Antibody Fv against a Sphingobacteriaceae phage integrase SAM-like domain-containing protein

The starting design is an antibody Fv whose heavy and light chain loops rest against helices and adjoining loops of a phage integrase SAM-like domain-containing protein from Sphingobacteriaceae.

Starting design: VH: EVQLVESGGGLIQPGGSLRLSCAASGLTISDYDMHWVRQAPGKGLEWVSVLLLEEPPRYADSVKGRFTISRNNSKNTLYLQMNSLRAEDTAIYYCARGTPHGLDSWGQGTLVTVSS VL: DIQMTQSPSSVSASVGDRVTITCRASQGIYNALAWYQQKPGKAPQLLIYAADSLESGVPPRFSGSGSGTDFTLTITSLQPEDFASYYCQQYFYVDKQTFGGGTKVEIK

Target, possibly one domain of the protein: MLGNREETKILNKYIDQFQAKVYEAQDILIRESLEVTADAIRNQVLGKKEAVKTIIEIFTEHNNKVEALVGKEFAAGTLERYKTSLKHTQDFIEWKYKVKDLDIKKIDNHFISEYEFYLRTVRNCANNSAVKYIKNFGKIVRICLANSWITANWNCNSLLEVFYCQIIVF

This is the structural model for those sequences.
Amino acid sequence: MLGNREETKILNKYIDQFQAKVYEAQDILIRESLEVTADAIRNQVLGKKEAVKTIIEIFTEHNNKVEALVGKEFAAGTLERYKTSLKHTQDFIEWKYKVKDLDIKKIDNHFISEYEFYLRTVRNCANNSAVKYIKNFGKIVRICLANSWITANWNCNSLLEVFYCQIIVF
Amino acid sequence: EVQLVESGGGLIQPGGSLRLSCAASGLTISDYDMHWVRQAPGKGLEWVSVLLLEEPPRYADSVKGRFTISRNNSKNTLYLQMNSLRAEDTAIYYCARGTPHGLDSWGQGTLVTVSS
Amino acid sequence: DIQMTQSPSSVSASVGDRVTITCRASQGIYNALAWYQQKPGKAPQLLIYAADSLESGVPPRFSGSGSGTDFTLTITSLQPEDFASYYCQQYFYVDKQTFGGGTKVEIK
Repeated sequence: MLGNREETKILNKYIDQFQAKVYEAQDILIRESLEVTADAIRNQVLGKKEAVKTIIEIFTEHNNKVEALVGKEFAAGTLERYKTSLKHTQDFIEWKYKVKDLDIKKIDNHFISEYEFYLRTVRNCANNSAVKYIKNFGKIVRICLANSWITANWNCNSLLEVFYCQIIVF
Repeated sequence: EVQLVESGGGLIQPGGSLRLSCAASGLTISDYDMHWVRQAPGKGLEWVSVLLLEEPPRYADSVKGRFTISRNNSKNTLYLQMNSLRAEDTAIYYCARGTPHGLDSWGQGTLVTVSS
Repeated sequence: DIQMTQSPSSVSASVGDRVTITCRASQGIYNALAWYQQKPGKAPQLLIYAADSLESGVPPRFSGSGSGTDFTLTITSLQPEDFASYYCQQYFYVDKQTFGGGTKVEIK
């Protein structure tokens, strides 16, 4: 009887402490302008610094590597195109999702389709410019696939997926 | 803190030219779409122009061909070159920072009066 | 071009009143609508973006609603500092932004 009462008190204290960690994790994600998801909260609570990879983080890292190779593998104009593509991707994420960055696991056919719509309508980009920006974003997706940070659930056998696979593969 | 400070306004005769400046601090103007918006005395807001990243600038039909938007990245300053000024161009001119969700930072404005 | 029809053009109200301002777009703009407050002699300030999202630092007595073509700004308990002009703006197209005609909220 007394043992059950003490066990209940200990359990309630543990639950309260866990809830506090969950709210703290949510608050951190909001301050960082990141999407609040169950996976993001779990990773924050567990202290996994490298479990969450985000689109703008990966794109920025890519552009930093390109910058270091300007004059060797890349022309300066190539770097400028990647910087512009990064800005458009970031602005699209803000436009569509109201956050400054997004988990790379959110990249799917719908994301790419909405990004193209954004470039062609909201930004009123010329056809060649829109294709260029999507192609540059496709480089980031290929990096994520090559590192197994995302899985290709996409089947390129359907007509809708042929465009998507052509953008990403090339 | 983001601050935008317009200057270069004044009294000018019709057909004249004037260049407005917008000095920015707390932001790098080359990272954003930068806008000009004007307001005639006692009237509403009218969008004028936007300077885009690596795309041609865009203009309202009422100023197209007469106004040119530009920037100097080393001075972190946006410009509006206004040529062939008309009486209906009389307004307070604001510069503003563009975001995916509207104009989140505005300068105090500079008055342009086009009068004989 | 997308025309923004804002009404009323003015409203007289007392402190504590509820004020409702409407804005209608001539074509669908999804939720790409912002509301601005402009006090006399001052620059406009962003209040609401994406039709219903409050800009940082905006008091919760301000709220926005709507999507598509019909939008509403509501002030639920008017304060002395809220007597100002209010403008809606569509920003769906970066190169064709348009403002409503404005609504002046005046003290009764």

Binder residues carry H: or L: for the heavy or light chain, and target residues have no prefix. Numbering is sequential along each chain. All structures, and all verdicts on whether binding rises, falls or holds, come from computation rather than measurement.

In the heavy chain, H:Asp33 forms a salt bridge with Arg123, H:Leu53 lies against Lys87, H:Glu54 meets Thr84, and H:Glu55 hydrogen bonds to Ser129 and Tyr133. H:Pro100 and H:His101 sit by Glu94 and Trp95. In the light chain, L:Asp52 pairs with Lys98, while CDR-L3 runs over Phe117 and the stretch from Thr121 to Asn124. Each round alters the parent, the best design so far.

Round 1 puts leucine in place of H:Glu55, in CDR-H2, and is computed to be strongly unfavorable. The glutamate hydrogen bonds to Ser129 and Tyr133, which a leucine side chain cannot do. That loss is a plausible cause, though the variant cannot be placed reliably on the target.

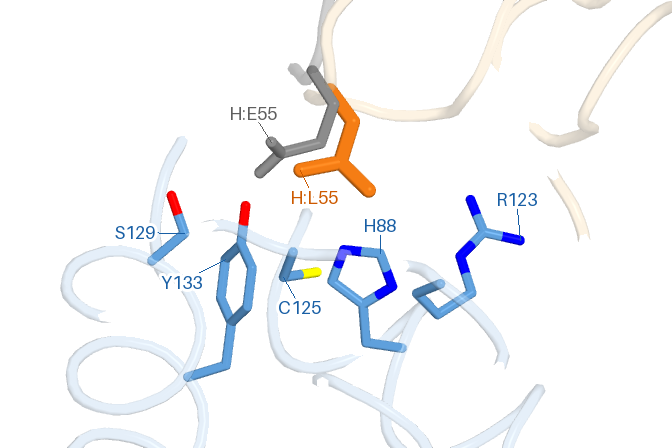
Leucine (orange) in place of H:Glu55 (gray), laid onto the parent's pose, with target residues His88, Arg123, Cys125, Ser129 and Tyr133 in blue. Each close-up shows one of several predicted models, with close polar atoms joined by dashes; the description keeps to bonds found in a majority of the models.

Round 2, with aspartate in place of H:Tyr32 in CDR-H1, is superior by the score. The tyrosine only grazes Lys87, whereas the aspartate forms a salt bridge with it, and the backbone of H:Asp31 gives up its hydrogen bond to that lysine. The gain could reflect removal of a bulky, little-used ring as well as the new charge. This variant becomes the parent.

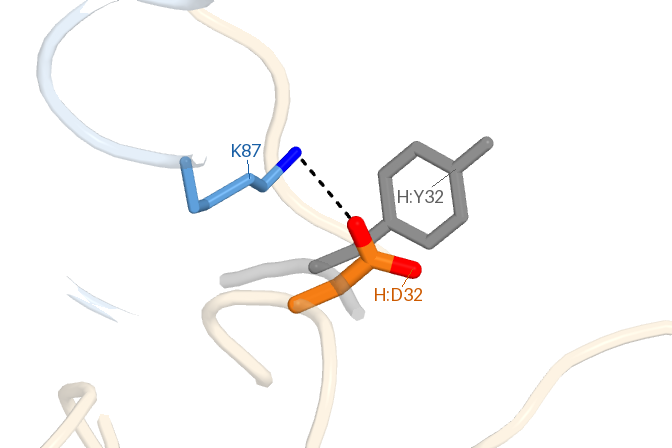
Aspartate in place of H:Tyr32, beside target Lys87.

Round 3 tries arginine in place of L:Tyr93, in CDR-L3, and comes out about level with the parent, which is kept. The tyrosine rests on Thr121, while the arginine only brushes Thr121, Val122 and Asn124. The ring's contact therefore seems replaceable.

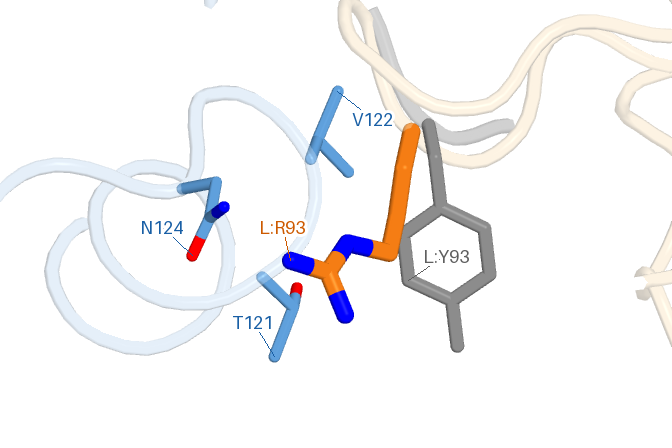
Arginine in place of L:Tyr93, with target Thr121, Val122 and Asn124.

In round 4, aspartate in place of H:Arg58 in CDR-H2 is computed to be unfavorable. The arginine hydrogen bonds to the backbone of Asn124, and the aspartate finds no lasting contact. H:Glu54 gains a hydrogen bond to Tyr133 and is no longer close to the like-charged Glu80, but this apparently does not make up for losing a long hydrogen bond donor.

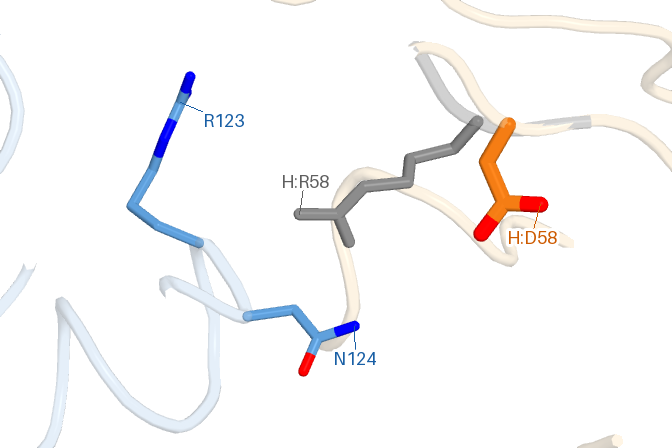
Aspartate in place of H:Arg58, with target Arg123 and Asn124.

Round 5 places leucine where L:Phe92 stands in CDR-L3, and the result is inferior by the score. The phenyl ring lies against Phe117 and Val122, whereas leucine scarcely reaches Val122. A new contact between L:Ala50 and Lys98 does not compensate. The smaller side chain probably covers this nonpolar patch too poorly.

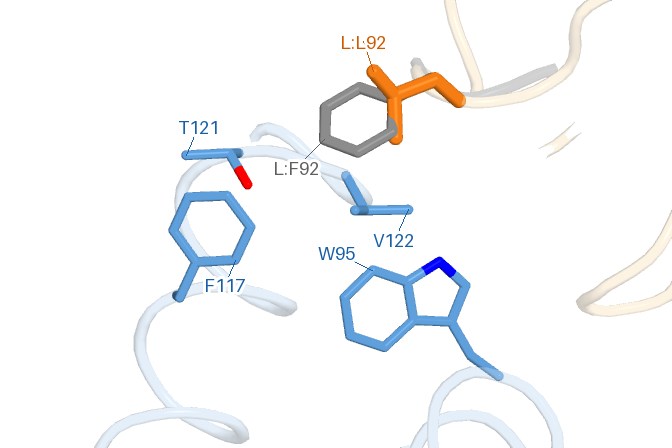
Leucine in place of L:Phe92, with target Trp95, Phe117, Thr121 and Val122.

Round 6, isoleucine in place of H:Asp32, is computed to be roughly neutral. The salt bridge with Lys87 gives way to a glancing contact at no clear cost. This suggests that the gain in round 2 owes more to removing tyrosine than to pairing charges. The parent keeps its aspartate.

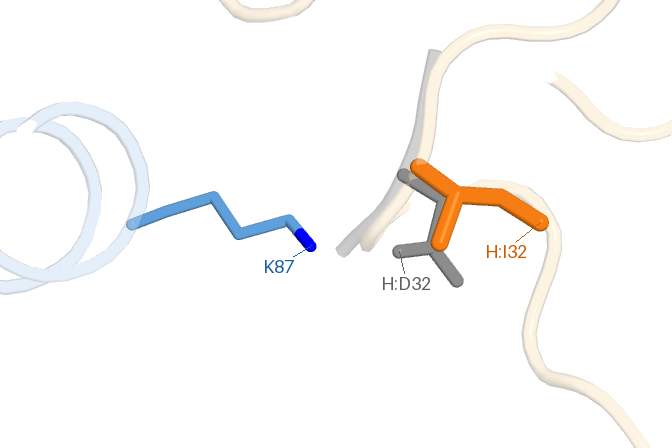
Isoleucine in place of H:Asp32, beside target Lys87.

With histidine in place of L:Phe92, round 7 is inferior by the score. Close contact with Phe117 and Val122 fades to light touches on those residues, Trp95 and Thr121. Histidine offers a ring but is smaller and more polar. Taken with the leucine result, this implies that the site prefers both bulk and nonpolar character.

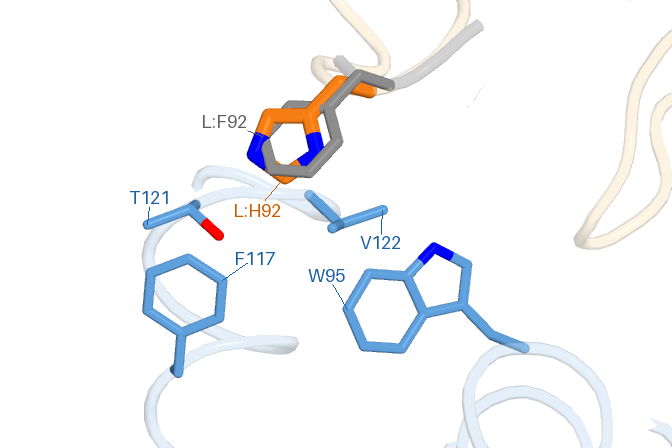
Histidine in place of L:Phe92, with target Trp95, Phe117, Thr121 and Val122.

Round 8 puts glycine in place of H:Glu54, in CDR-H2, and is computed to be favorable. The glutamate touches and hydrogen bonds to Thr84, but holds its negative charge near Glu80. Glycine gives up these interactions and hydrogen bonds to Tyr133 through its backbone. Next door, H:Glu55 trades its bond to Tyr133 for contact with Cys125 and a hydrogen bond to the Ala126 backbone. Farther off, L:Val94 shifts its packing from Arg123 to Val122, and H:His101 loses its bond to the Trp95 backbone. Relief of charge repulsion and a more pliable loop may both contribute. The glycine joins H:Asp32 in the new parent.

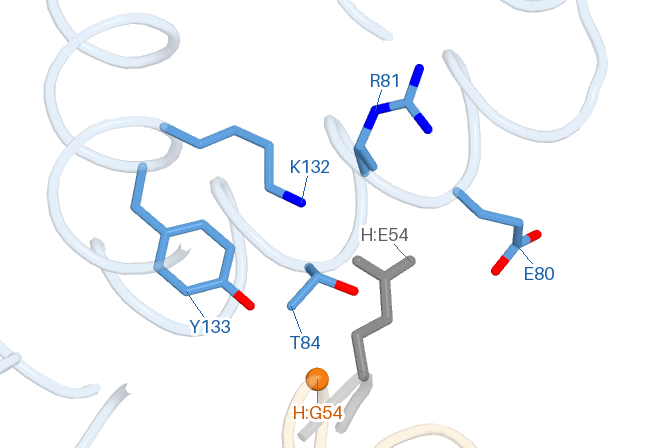
Glycine in place of H:Glu54, with target Glu80, Arg81, Thr84, Lys132 and Tyr133.

In round 9, aspartate in place of H:Leu53 is far inferior by the score. The leucine lies along Lys87, while the aspartate only skims Thr84. The neighboring CDR-H2 contacts go too: H:Gly54 with Tyr133, and H:Glu55 with Cys125 and Ala126. Lysine has a long hydrocarbon stem, and leucine may use it to steady the loop. A nearby lysine does not necessarily call for an acidic partner.

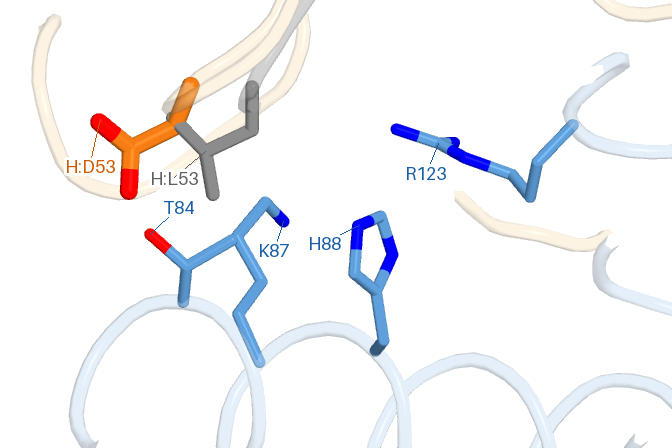
Aspartate in place of H:Leu53, with target Thr84, Lys87, His88 and Arg123.

Round 10 tries aspartate in place of L:Tyr93, a change computed to be strongly unfavorable. The parent's tyrosine rests on Thr121, but the variant has no dependable modelled position, so its contacts cannot explain the drop. Since arginine is tolerated here, the trouble may be aspartate's short reach or its negative charge.

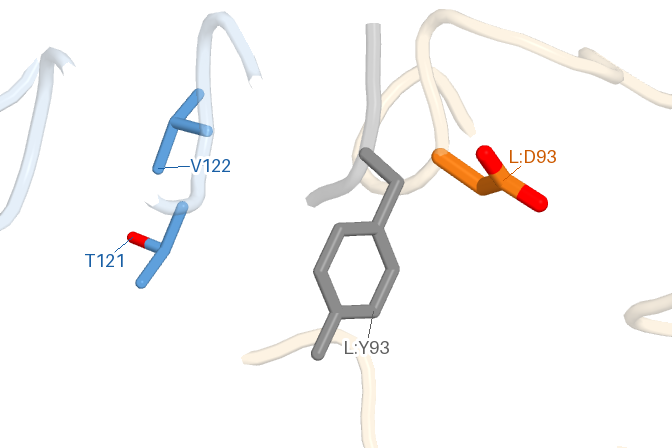
Aspartate in place of L:Tyr93, with target Thr121 and Val122.

Leucine in place of H:His101, in CDR-H3, leaves the score about unchanged in round 11. Histidine hydrogen bonds to the Glu94 backbone and leans on Trp95, whereas leucine lies against Glu94. One kind of contact seems able to stand in for the other, and the parent retains histidine.

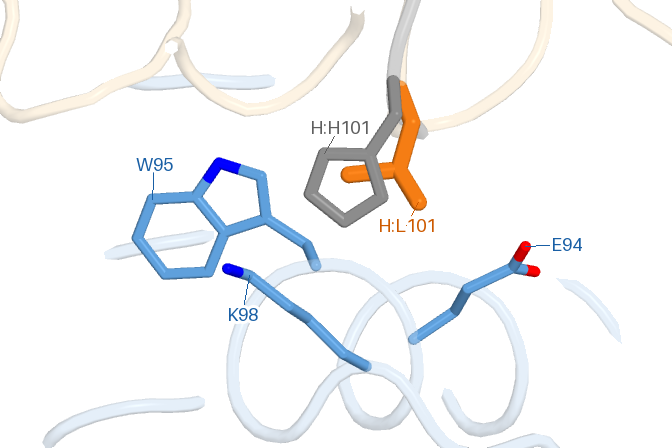
Leucine in place of H:His101, with target Glu94, Trp95 and Lys98.

Round 12 has phenylalanine in place of H:Glu55 and is far inferior by the score. The ring contacts His88, Arg123, Cys125 and Tyr133. Elsewhere, the H:Leu53 backbone gains a hydrogen bond to His88, L:Tyr30 meets Phe117, and L:Phe92 meets Thr121. Yet the glutamate's hydrogen bonds to Ser129 and the Ala126 backbone are gone, and added packing apparently cannot replace them.

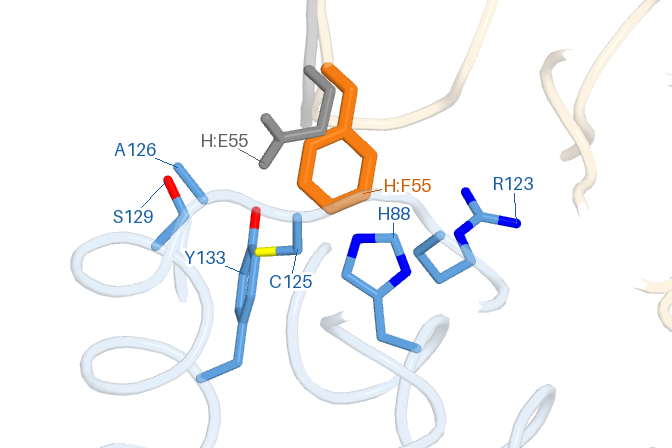
Phenylalanine in place of H:Glu55, with target His88, Arg123, Cys125, Ala126, Ser129 and Tyr133.

In round 13, arginine in place of H:Glu55 is computed to be highly unfavorable. The glutamate fits against Cys125, Ala126 and Ser129, while no trustworthy arrangement emerges for the variant. Arginine is polar, but it donates hydrogen bonds and would bring positive charge near Arg123. Together, the leucine, phenylalanine and arginine results suggest a site that wants a hydrogen bond acceptor.

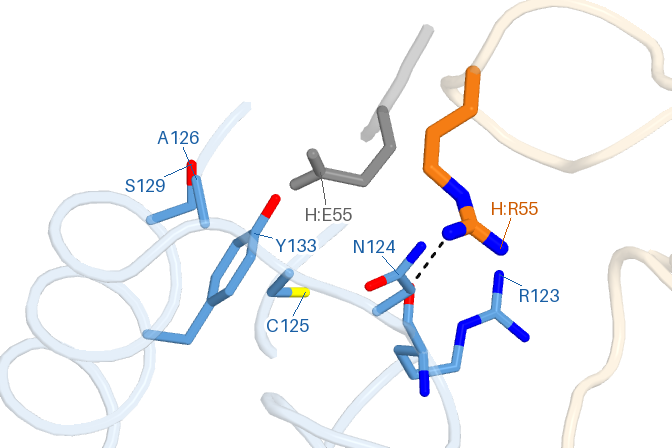
Arginine in place of H:Glu55, with target Arg123, Asn124, Cys125, Ala126, Ser129 and Tyr133.

Round 14 puts glutamine in place of L:Asn31, in CDR-L1, and is essentially even by the score. The asparagine makes only faint contact with Lys98, and the glutamine has no consistent partner, so little seems to be at stake. The parent stands.

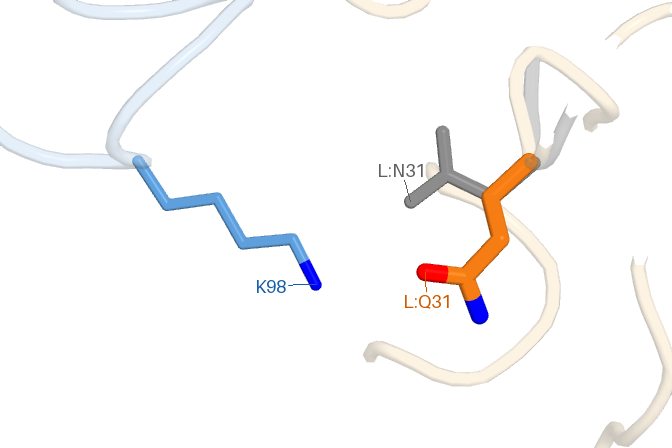
Glutamine in place of L:Asn31, near target Lys98.

The best design overall is the one from round 8, carrying aspartate in place of H:Tyr32 and glycine in place of H:Glu54. It is far superior to the start by the score, and its interface is predicted with confidence.

Final design: VH: EVQLVESGGGLIQPGGSLRLSCAASGLTISDDDMHWVRQAPGKGLEWVSVLLLGEPPRYADSVKGRFTISRNNSKNTLYLQMNSLRAEDTAIYYCARGTPHGLDSWGQGTLVTVSS VL: DIQMTQSPSSVSASVGDRVTITCRASQGIYNALAWYQQKPGKAPQLLIYAADSLESGVPPRFSGSGSGTDFTLTITSLQPEDFASYYCQQYFYVDKQTFGGGTKVEIK

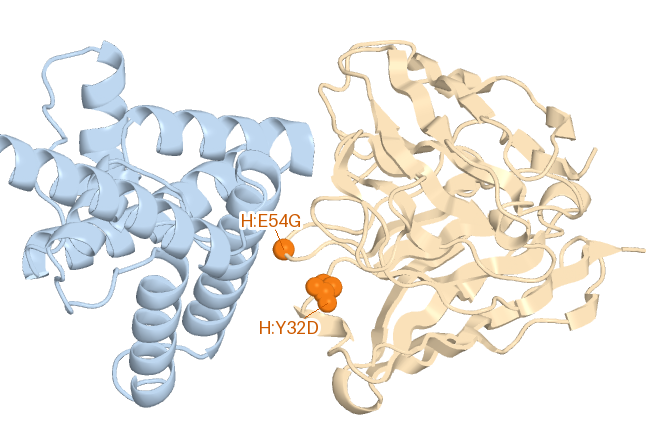
The final complex, with the target in pale blue, the binder in pale orange, and the changed residues H:Asp32 and H:Gly54 as orange spheres.

Against this target, the predictions favor a CDR-H2 with nonpolar H:Leu53 against Lys87, small and uncharged H:Gly54 near Tyr133, H:Glu55 accepting hydrogen bonds from Ala126 and Ser129, and long H:Arg58 reaching the Asn124 backbone. In CDR-L3 they favor the large nonpolar ring of L:Phe92 over Trp95, Phe117 and Val122. The modelled interface also includes the salt bridges of H:Asp33 with Arg123 and L:Asp52 with Lys98, the packing of H:Pro100, and hydrogen bonds made by L:Ser53, L:Val94 and L:Asp95, though no round tests these.

There is latitude for isoleucine at H:Asp32, leucine at H:His101, glutamine at L:Asn31 and arginine at L:Tyr93. The predictions disfavor restoring H:Tyr32 or H:Glu54, putting aspartate at H:Leu53, H:Arg58 or L:Tyr93, making L:Phe92 smaller or more polar, and exchanging H:Glu55 for a nonpolar or positive side chain.